The target is a tetratricopeptide repeat-containing protein from Gammaproteobacteria, or possibly one domain of it: MIWDKKLNAVVLGLLLLSGCALGPERAAAPDETATATGESEVLLQEAFAEAVVLMENGDTDEARRRFEQMALQHPQRTGPLVNLGVLAFQTGETELAQARFKEVLALNPEHPVALNHLGVIARNAGDFPTAEQRYREALAANPEYLPALLNLAFLLDIYLGEPGQALPLYEQYKALATEPDPKLEDWIFDAKNRI

The starting binder is an antibody Fv with a heavy and a light chain: VH: QVKLVESGGGVVQPGRSLRLSCEASGFTFNDDEMHWVRQAPGKGLEWVAVIGFDGSDKYYADSVKGRFTISRDNSKNTVFMQMDSLRAEDTAVYYCHRLGYEYDQLLSYWGQGTLVTVSS VL: DIQMTQSPSTLSASVGDRVTITCRASQFIAINLAWYQQKPGKAPKLLIYKASSLASGVPSRFSGSGSETHFTLTISSLQPDDVATYYCQELFNQANTFGQGTKVEIK

Here is the predicted structure of the unmutated complex.
């Protein structure tokens, strides 16, 4: 069955943008680099912020290079890894994206951005049970994580034929979003008519 | 063109000290971690130490911890390794190694190596 | 520190053979693995990084695969110029540990 790539591209683009702004997080795993100073952390945060600006401005090749260098030098920080996963996903390098998001989960098992993207990857592969699990794990980690709310609502409504379960998630997204998708009211209306 | 040149190797008795230097050129030295890697005659590669770009993050292999000290002087584009309490098992060729991205490629640069022989 | 175990320690094959070298990490390292080739008297040369990315100037007969803890380097058709010792290196921890090496010889 040939998917509507236009619909997937729009949903994917909307639901991925919030992940690009994540700062360099320290991993939950033990870090015995006790000699690191506040100066080293400040420099990492500045490098990360510059790479995020490059990514937001569309300089994705240079942003990738800088995130790759940060990941090489700070292999247990999740921020660079998350953004590398997002960049790989946006360029269709799905296996690399999956590897990067799994690396993030090895460092922080409750990372909502990584969980949400693995959910999207599973959904695109037709593994809807895995997609649902990943979105629900993302929401367990952050109940107000808008991308996972919307992704789970879409999965239930469109892919699983459960609009009754999707409707509360659309309403929760509506209540939390400051700039909701202009089509949100149409999605709610259509879900109600499908019940 | 990236170039790494090690110096300071030689023959010393056990318990003595040596200081190795690695002078770098052809890249932005103060943006990269620098490593020391050694290879005993006829043996494999052994990672020894790394220093972060600003000199604050230092890590050592267990075999040298407490005896070796890595440092850098970014104004001279030079990495140093002070080797104290040298032992026969420290006999090796010591390489300076830089690993970093240029554009979309990971590039690996090695010096020619400097031989340290610890012999009574 | 992460332990990196290569196998075999020595491999002898004929020109044109497919050669496979494995590397196992003592813990999860994702795709943070590099492969090096070293010829006698020379510094190592990077072949593969990120487990499967071919380094610049490396012949396409070299390939890498694997993730997490199990990795392979493959030479699709062994050439005389490929006689060397091969090392894996983890790039996940700050220590960046090497495997013990695999010496490849021509029969």

Numbering runs sequentially along each chain, and residues marked heavy or light belong to the antibody. All structures and effects on binding come from computer prediction, and none is measured.

The site is mostly helical. The heavy chain faces the target's Ser40, Glu68, Gln69 and Gln73, while the light chain reaches from Glu68 across to Glu103 and Ala106. Between these regions lie the target's Leu72 and a loop containing Pro75 and Gln76. Each variant is built on the current lead, the best design so far, and compared with it.

## Variant 1: heavy 33 and 105

Heavy E33A+Q105T comes out behind in the prediction. Heavy Glu33 in CDR-H1 rests against the target's Gln73, whereas heavy Gln105 in CDR-H3 has no lasting contact. Alanine may be too short to cover Gln73, but the model cannot place this variant reliably, and either swap could be responsible. The starting design remains the current lead.

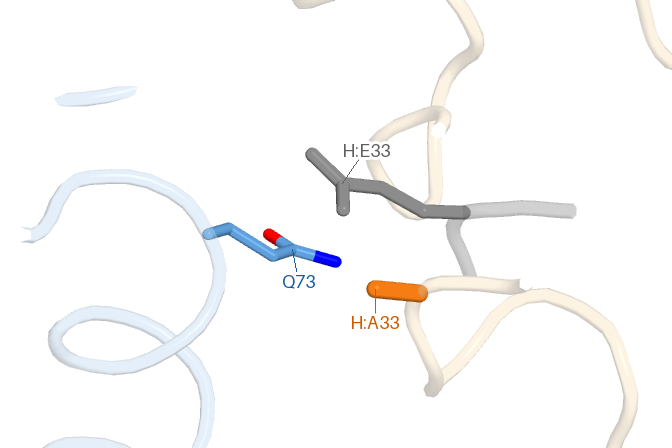
Heavy E33A beside target Gln73, with the old side chain gray, the new one orange and the target's residues blue. Dashes in these pictures mark polar contacts in a single prediction; the description keeps to bonds found in a majority of the models.

## Variant 2: heavy 100 and 101

With heavy G100R+Y101S, predicted binding is sharply reduced. In the current lead's CDR-H3, heavy Gly100 grazes the target's Gln69 and Leu72, and heavy Tyr101 lies against Glu68 while its backbone hydrogen-bonds to Gln69. The variant has no dependable binding position. Arginine may crowd the helix, and serine gives up most of the tyrosine's packing surface. Both swaps are dropped.

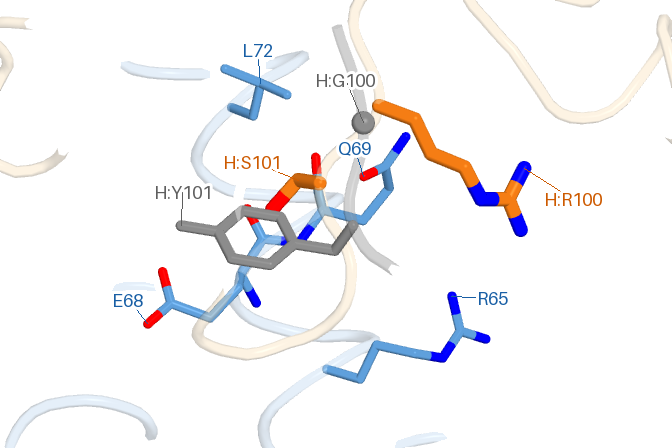
Heavy G100R+Y101S laid onto the earlier design's pose, with target Arg65, Glu68, Gln69 and Leu72.

## Variant 3: light 92

Light F92K is predicted to stabilize the complex greatly. Light Phe92 in CDR-L3 only skims the target's Pro75, Gln76, Glu103 and Leu107. Lysine instead hydrogen-bonds to the Pro75 backbone and forms a salt bridge with Glu103. Elsewhere, light Ile31 settles against the target's Arg100, and light Lys50 against its Glu68.

A backbone carbonyl and a carboxylate both welcome a positively charged hydrogen-bond donor, which probably explains the gain. This variant becomes the current lead.

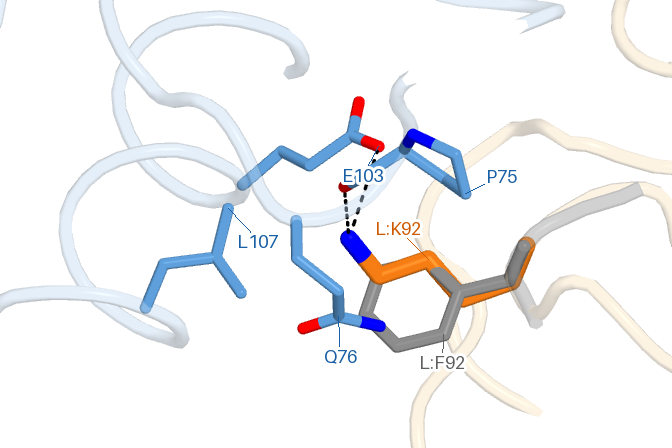
Light F92K with target Pro75, Gln76, Glu103 and Leu107.

## Variant 4: heavy 99

Heavy L99Y is much less likely to bind, by the model. Tyrosine at this CDR-H3 position presses on the target's Leu72, which the leucine only brushes. However, light Leu91 loses its own contact with Leu72, and the new packing by light Ile31 and Lys50 disappears. The larger ring seems to gain its contact by displacing the light chain, so heavy Leu99 stays.

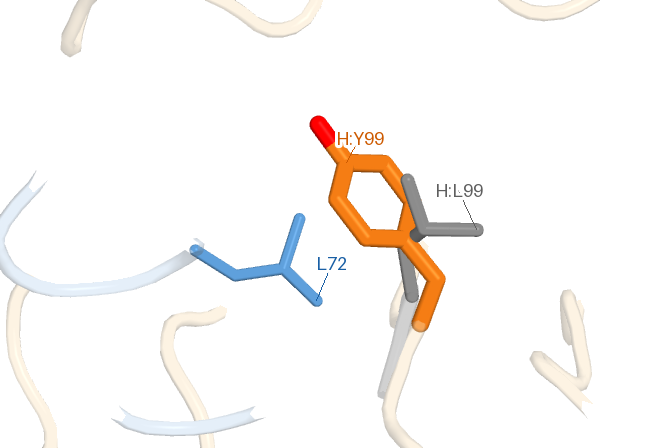
Heavy L99Y next to target Leu72.

## Variant 5: heavy 54 and 103, light 31 and 91

Heavy D54L+Y103W with light I31L+L91Y falls far behind in the prediction. In the current lead, light Ile31 and Leu91 lean on the target's Arg100 and Leu72, respectively. Heavy Asp54 sits loosely by Ser40 and Leu43, and heavy Tyr103 by Arg65. The variant's placement is too uncertain to show what happens to these contacts. Added bulk could be the trouble, but no swap can be singled out, and none is kept.

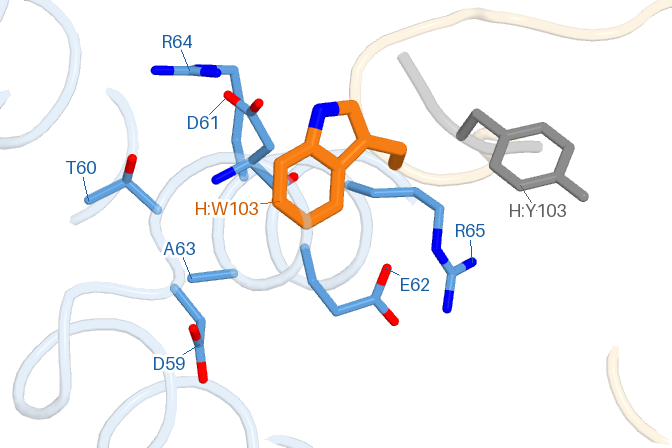
Heavy Y103W laid onto the earlier design's pose, with target residues Asp59 through Arg65.

## Variant 6: heavy 33 and light 92

Predicted binding is improved by heavy E33Q with light K92R. Heavy Gln33 still packs against the target's Gln73 and adds a hydrogen bond to its backbone, since an amide can donate where a carboxylate cannot. Light Arg92 retains the lysine's bonds to Pro75 and Glu103, and its broader end also reaches Leu107. Light Ile31 slips away from Arg100. Either swap could account for the gain, and both enter the current lead.

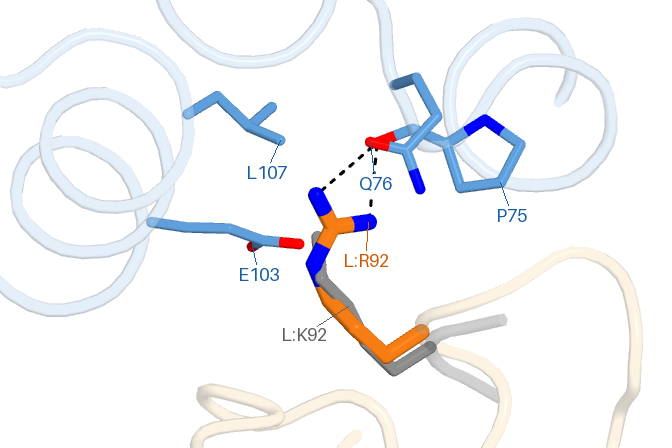
Light K92R among target Pro75, Gln76, Glu103 and Leu107.

## Variant 7: heavy 31 and 107, light 31 and 96

Heavy D31S+L107V with light I31D+N96R comes out ahead in the prediction. Light Asp31 in CDR-L1 turns a glancing contact into a salt bridge with the target's Arg100, although it also sits near the like-charged Glu103. Light Arg96 in CDR-L3 hydrogen-bonds to the backbone of Leu72, where the shorter asparagine makes no lasting contact.

Heavy Ser31 keeps the backbone hydrogen bond to Gln73 and adds another to Gln69, while heavy position 107 stays clear of the target. Heavy Asp104 also pairs with Arg65, and light Leu91 lets go of Leu72. The new polar links plausibly outweigh the costs, though the credit cannot be divided. All four swaps carry forward.

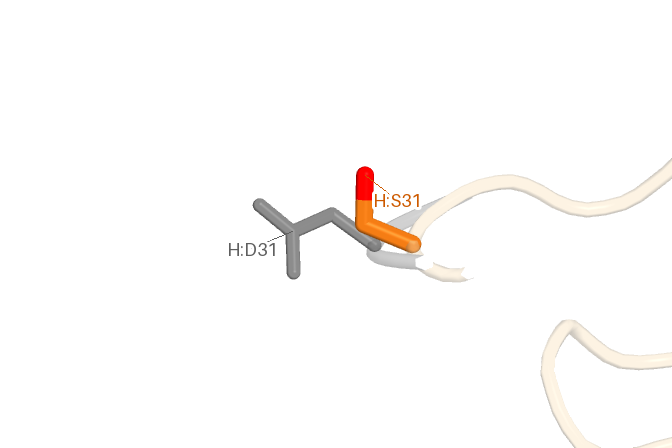
Heavy D31S, with no target residue close enough to be drawn.

## Variant 8: heavy 54 and light 28

Heavy D54N with light F28R is predicted to destabilize the complex severely, and the model finds no trustworthy arrangement for it. Heavy Asp54 in CDR-H2 has only faint contact with the target's Ser40 and Leu43. Light Phe28 in CDR-L1, by contrast, spreads over Lys102, Glu103 and Ala106. Losing that ring is the likelier cause, though it is not tested alone. The current lead stands.

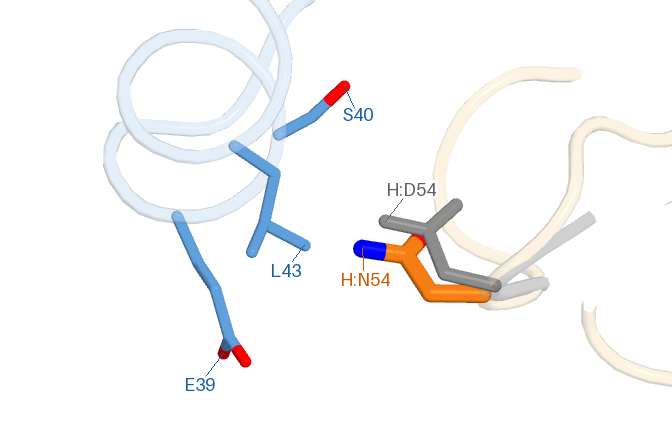
Heavy D54N laid onto the earlier design's pose, near target Glu39, Ser40 and Leu43.

## Variant 9: heavy 101 and 103

Heavy Y101I+Y103N leaves predicted binding essentially unchanged. Heavy Ile101 covers the target's Glu68 and Leu72 as the tyrosine does, suggesting that an aromatic ring is not essential here. Heavy Asn103 gives up the packing against Arg65. Nearby, heavy Leu106 gains contact with Leu72, while heavy Asp104 approaches the like-charged Glu68. Gains and losses appear to cancel, and the current lead keeps both tyrosines.

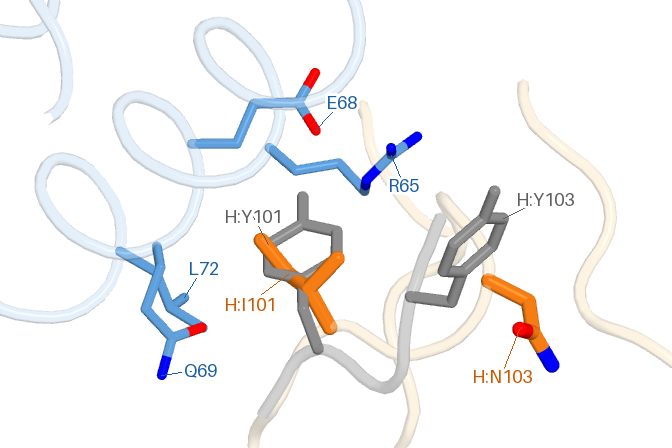
Heavy Y101I+Y103N with target Arg65, Glu68, Gln69 and Leu72.

## Variant 10: heavy 100 and light 28

By the model, heavy G100K with light F28L is far less likely to bind. The antibody adopts a different position, in which heavy Lys100 grazes the target's Asn124 instead of sitting by Leu72. Light Leu28 retains none of the phenylalanine's contacts with Lys102, Glu103 and Ala106. A long side chain may not fit at heavy 100, the ring may be needed at light 28, or both. Neither swap is kept.

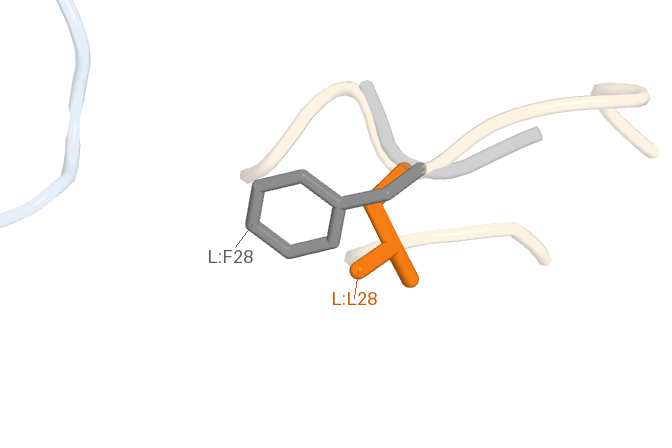
Light F28L with the old binder laid onto the new pose, where no target residue is close enough to be drawn.

## Variant 11: light 93

Predicted binding is about the same with light N93S. Light Asn93 in CDR-L3 hydrogen-bonds to the target's Gln76, whereas the shorter serine only brushes Pro75 and Gln76. That bond apparently contributes little, perhaps because water can satisfy the same groups. The current lead retains asparagine.

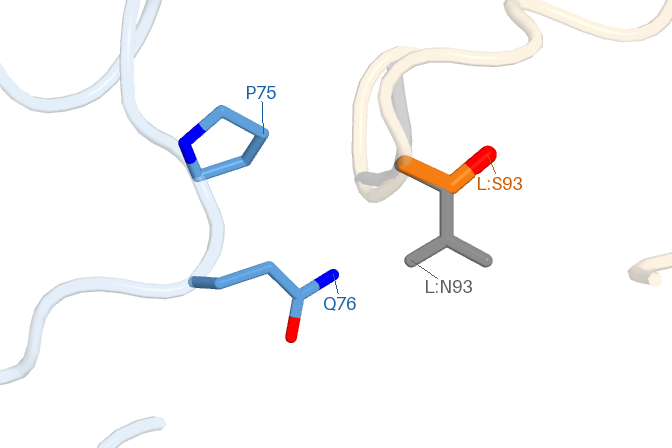
Light N93S beside target Pro75 and Gln76.

## Variant 12: heavy 33 and light 95

Heavy Q33F with light A95Q is more likely to bind, by the model. Heavy Phe33 lies against the target's Gln73 but cannot make the glutamine's hydrogen bond, and light position 95 has no lasting contact before or after. Heavy Tyr101 gains packing on Gln69, while heavy Ser31 and Asp32 lose their hydrogen bonds to that residue. Heavy Asp54 moves near the like-charged Glu39.

The ring may cover Gln73 better, but these contacts do not clearly explain the gain. Both swaps join the current lead.

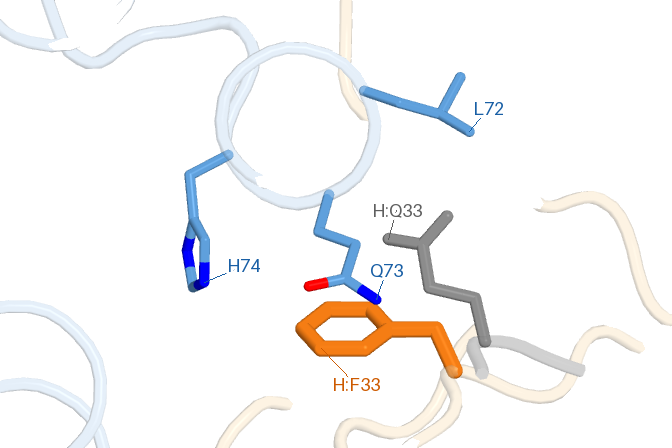
Heavy Q33F with target Leu72, Gln73 and His74.

## Variant 13: heavy 101 and light 28

Predicted binding drops steeply with heavy Y101R and light F28L, and the variant cannot be positioned with any certainty. The pair removes heavy Tyr101 from the target's Glu68, Gln69 and Leu72, and light Phe28 from Lys102, Glu103 and Ala106. Arginine could in principle pair with Glu68, but any such benefit seems too small to offset losing both rings. The current lead is retained.

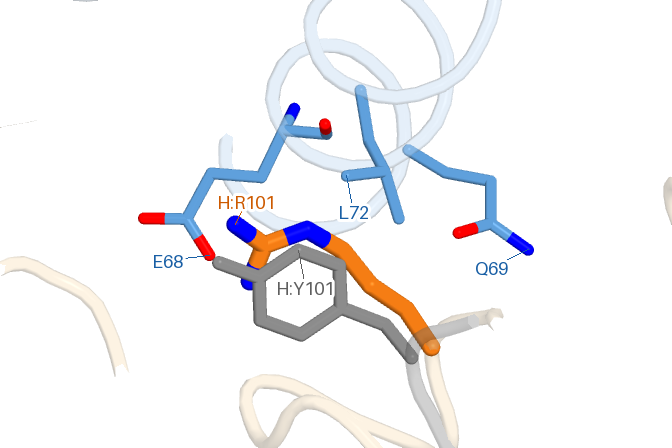
Heavy Y101R laid onto the earlier design's pose, with target Glu68, Gln69 and Leu72.

## Variant 14: heavy 32, 58 and 101, light 92

Heavy D32L+K58I+Y101V with light R92W lands well behind in the prediction, by a large margin. Light Trp92 lies against the target's Glu103, Ala106 and Leu107, but forfeits the salt bridge and the hydrogen bond to Pro75. The target's Lys102 loses both light Phe28 and a salt bridge from light Glu68 in the framework.

Heavy Val101 keeps its contacts with the target's Glu68 and Gln69 but misses Leu72, and heavy Tyr103 leaves Arg65. Heavy Leu32 makes only faint contact, and heavy Ile58 none that lasts. New heavy-chain contacts with Ser40 and His74 do not compensate. Losing the charge at light 92 is a plausible cause, given the result of F92K alone. These swaps are discarded.

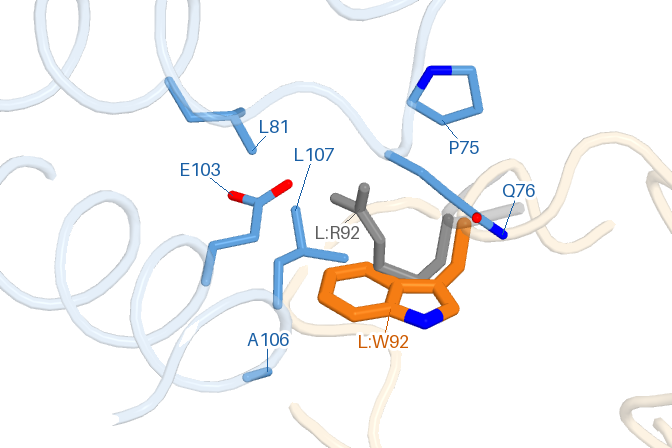
Light R92W with target Pro75, Gln76, Leu81, Glu103, Ala106 and Leu107.

## What the target wants

The best design is variant 12, which carries heavy D31S+E33F+L107V and light I31D+F92R+A95Q+N96R. Its interface is modelled with confidence, and its predicted binding is far better than that of the starting design.

Its sequence is: VH: QVKLVESGGGVVQPGRSLRLSCEASGFTFNSDFMHWVRQAPGKGLEWVAVIGFDGSDKYYADSVKGRFTISRDNSKNTVFMQMDSLRAEDTAVYYCHRLGYEYDQLVSYWGQGTLVTVSS VL: DIQMTQSPSTLSASVGDRVTITCRASQFIADNLAWYQQKPGKAPKLLIYKASSLASGVPSRFSGSGSETHFTLTISSLQPDDVATYYCQELRNQQRTFGQGTKVEIK

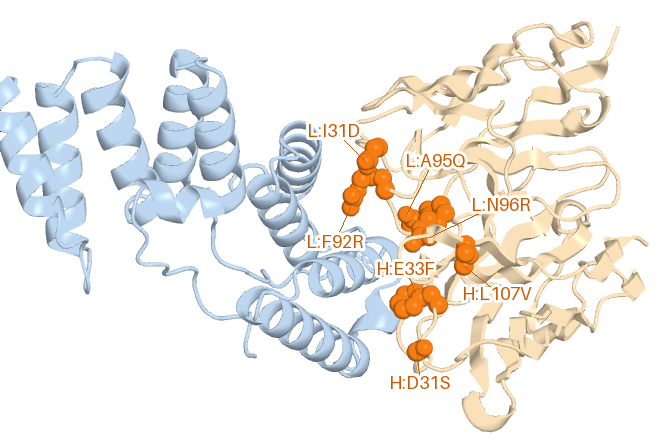
The whole final complex, with the target pale blue, the binder pale orange and the side chains that differ from the start as orange spheres.

Most clearly, the predictions favor a long, positively charged side chain at light 92, linking the target's Pro75 backbone to Glu103. With less direct evidence, they favor aspartate at light 31 facing Arg100 and arginine at light 96 reaching the Leu72 backbone. The modelled interface also pairs light Lys50 with the target's Glu68, light Glu68 with its Lys102, and heavy Asp104 with its Arg64 and Arg65.

For packing, they favor phenylalanine at light 28 over Lys102, Glu103 and Ala106, a sizeable neutral side chain such as phenylalanine at heavy 33 against Gln73, and tyrosine or isoleucine at heavy 101 across Glu68 and Leu72. The hydrogen bond from light 93 appears dispensable.

The predictions argue against tyrosine at heavy 99 and aromatic rings at light 92. They also discourage long basic side chains at heavy 100 and any loss of the ring at light 28, although those changes appear only alongside other swaps.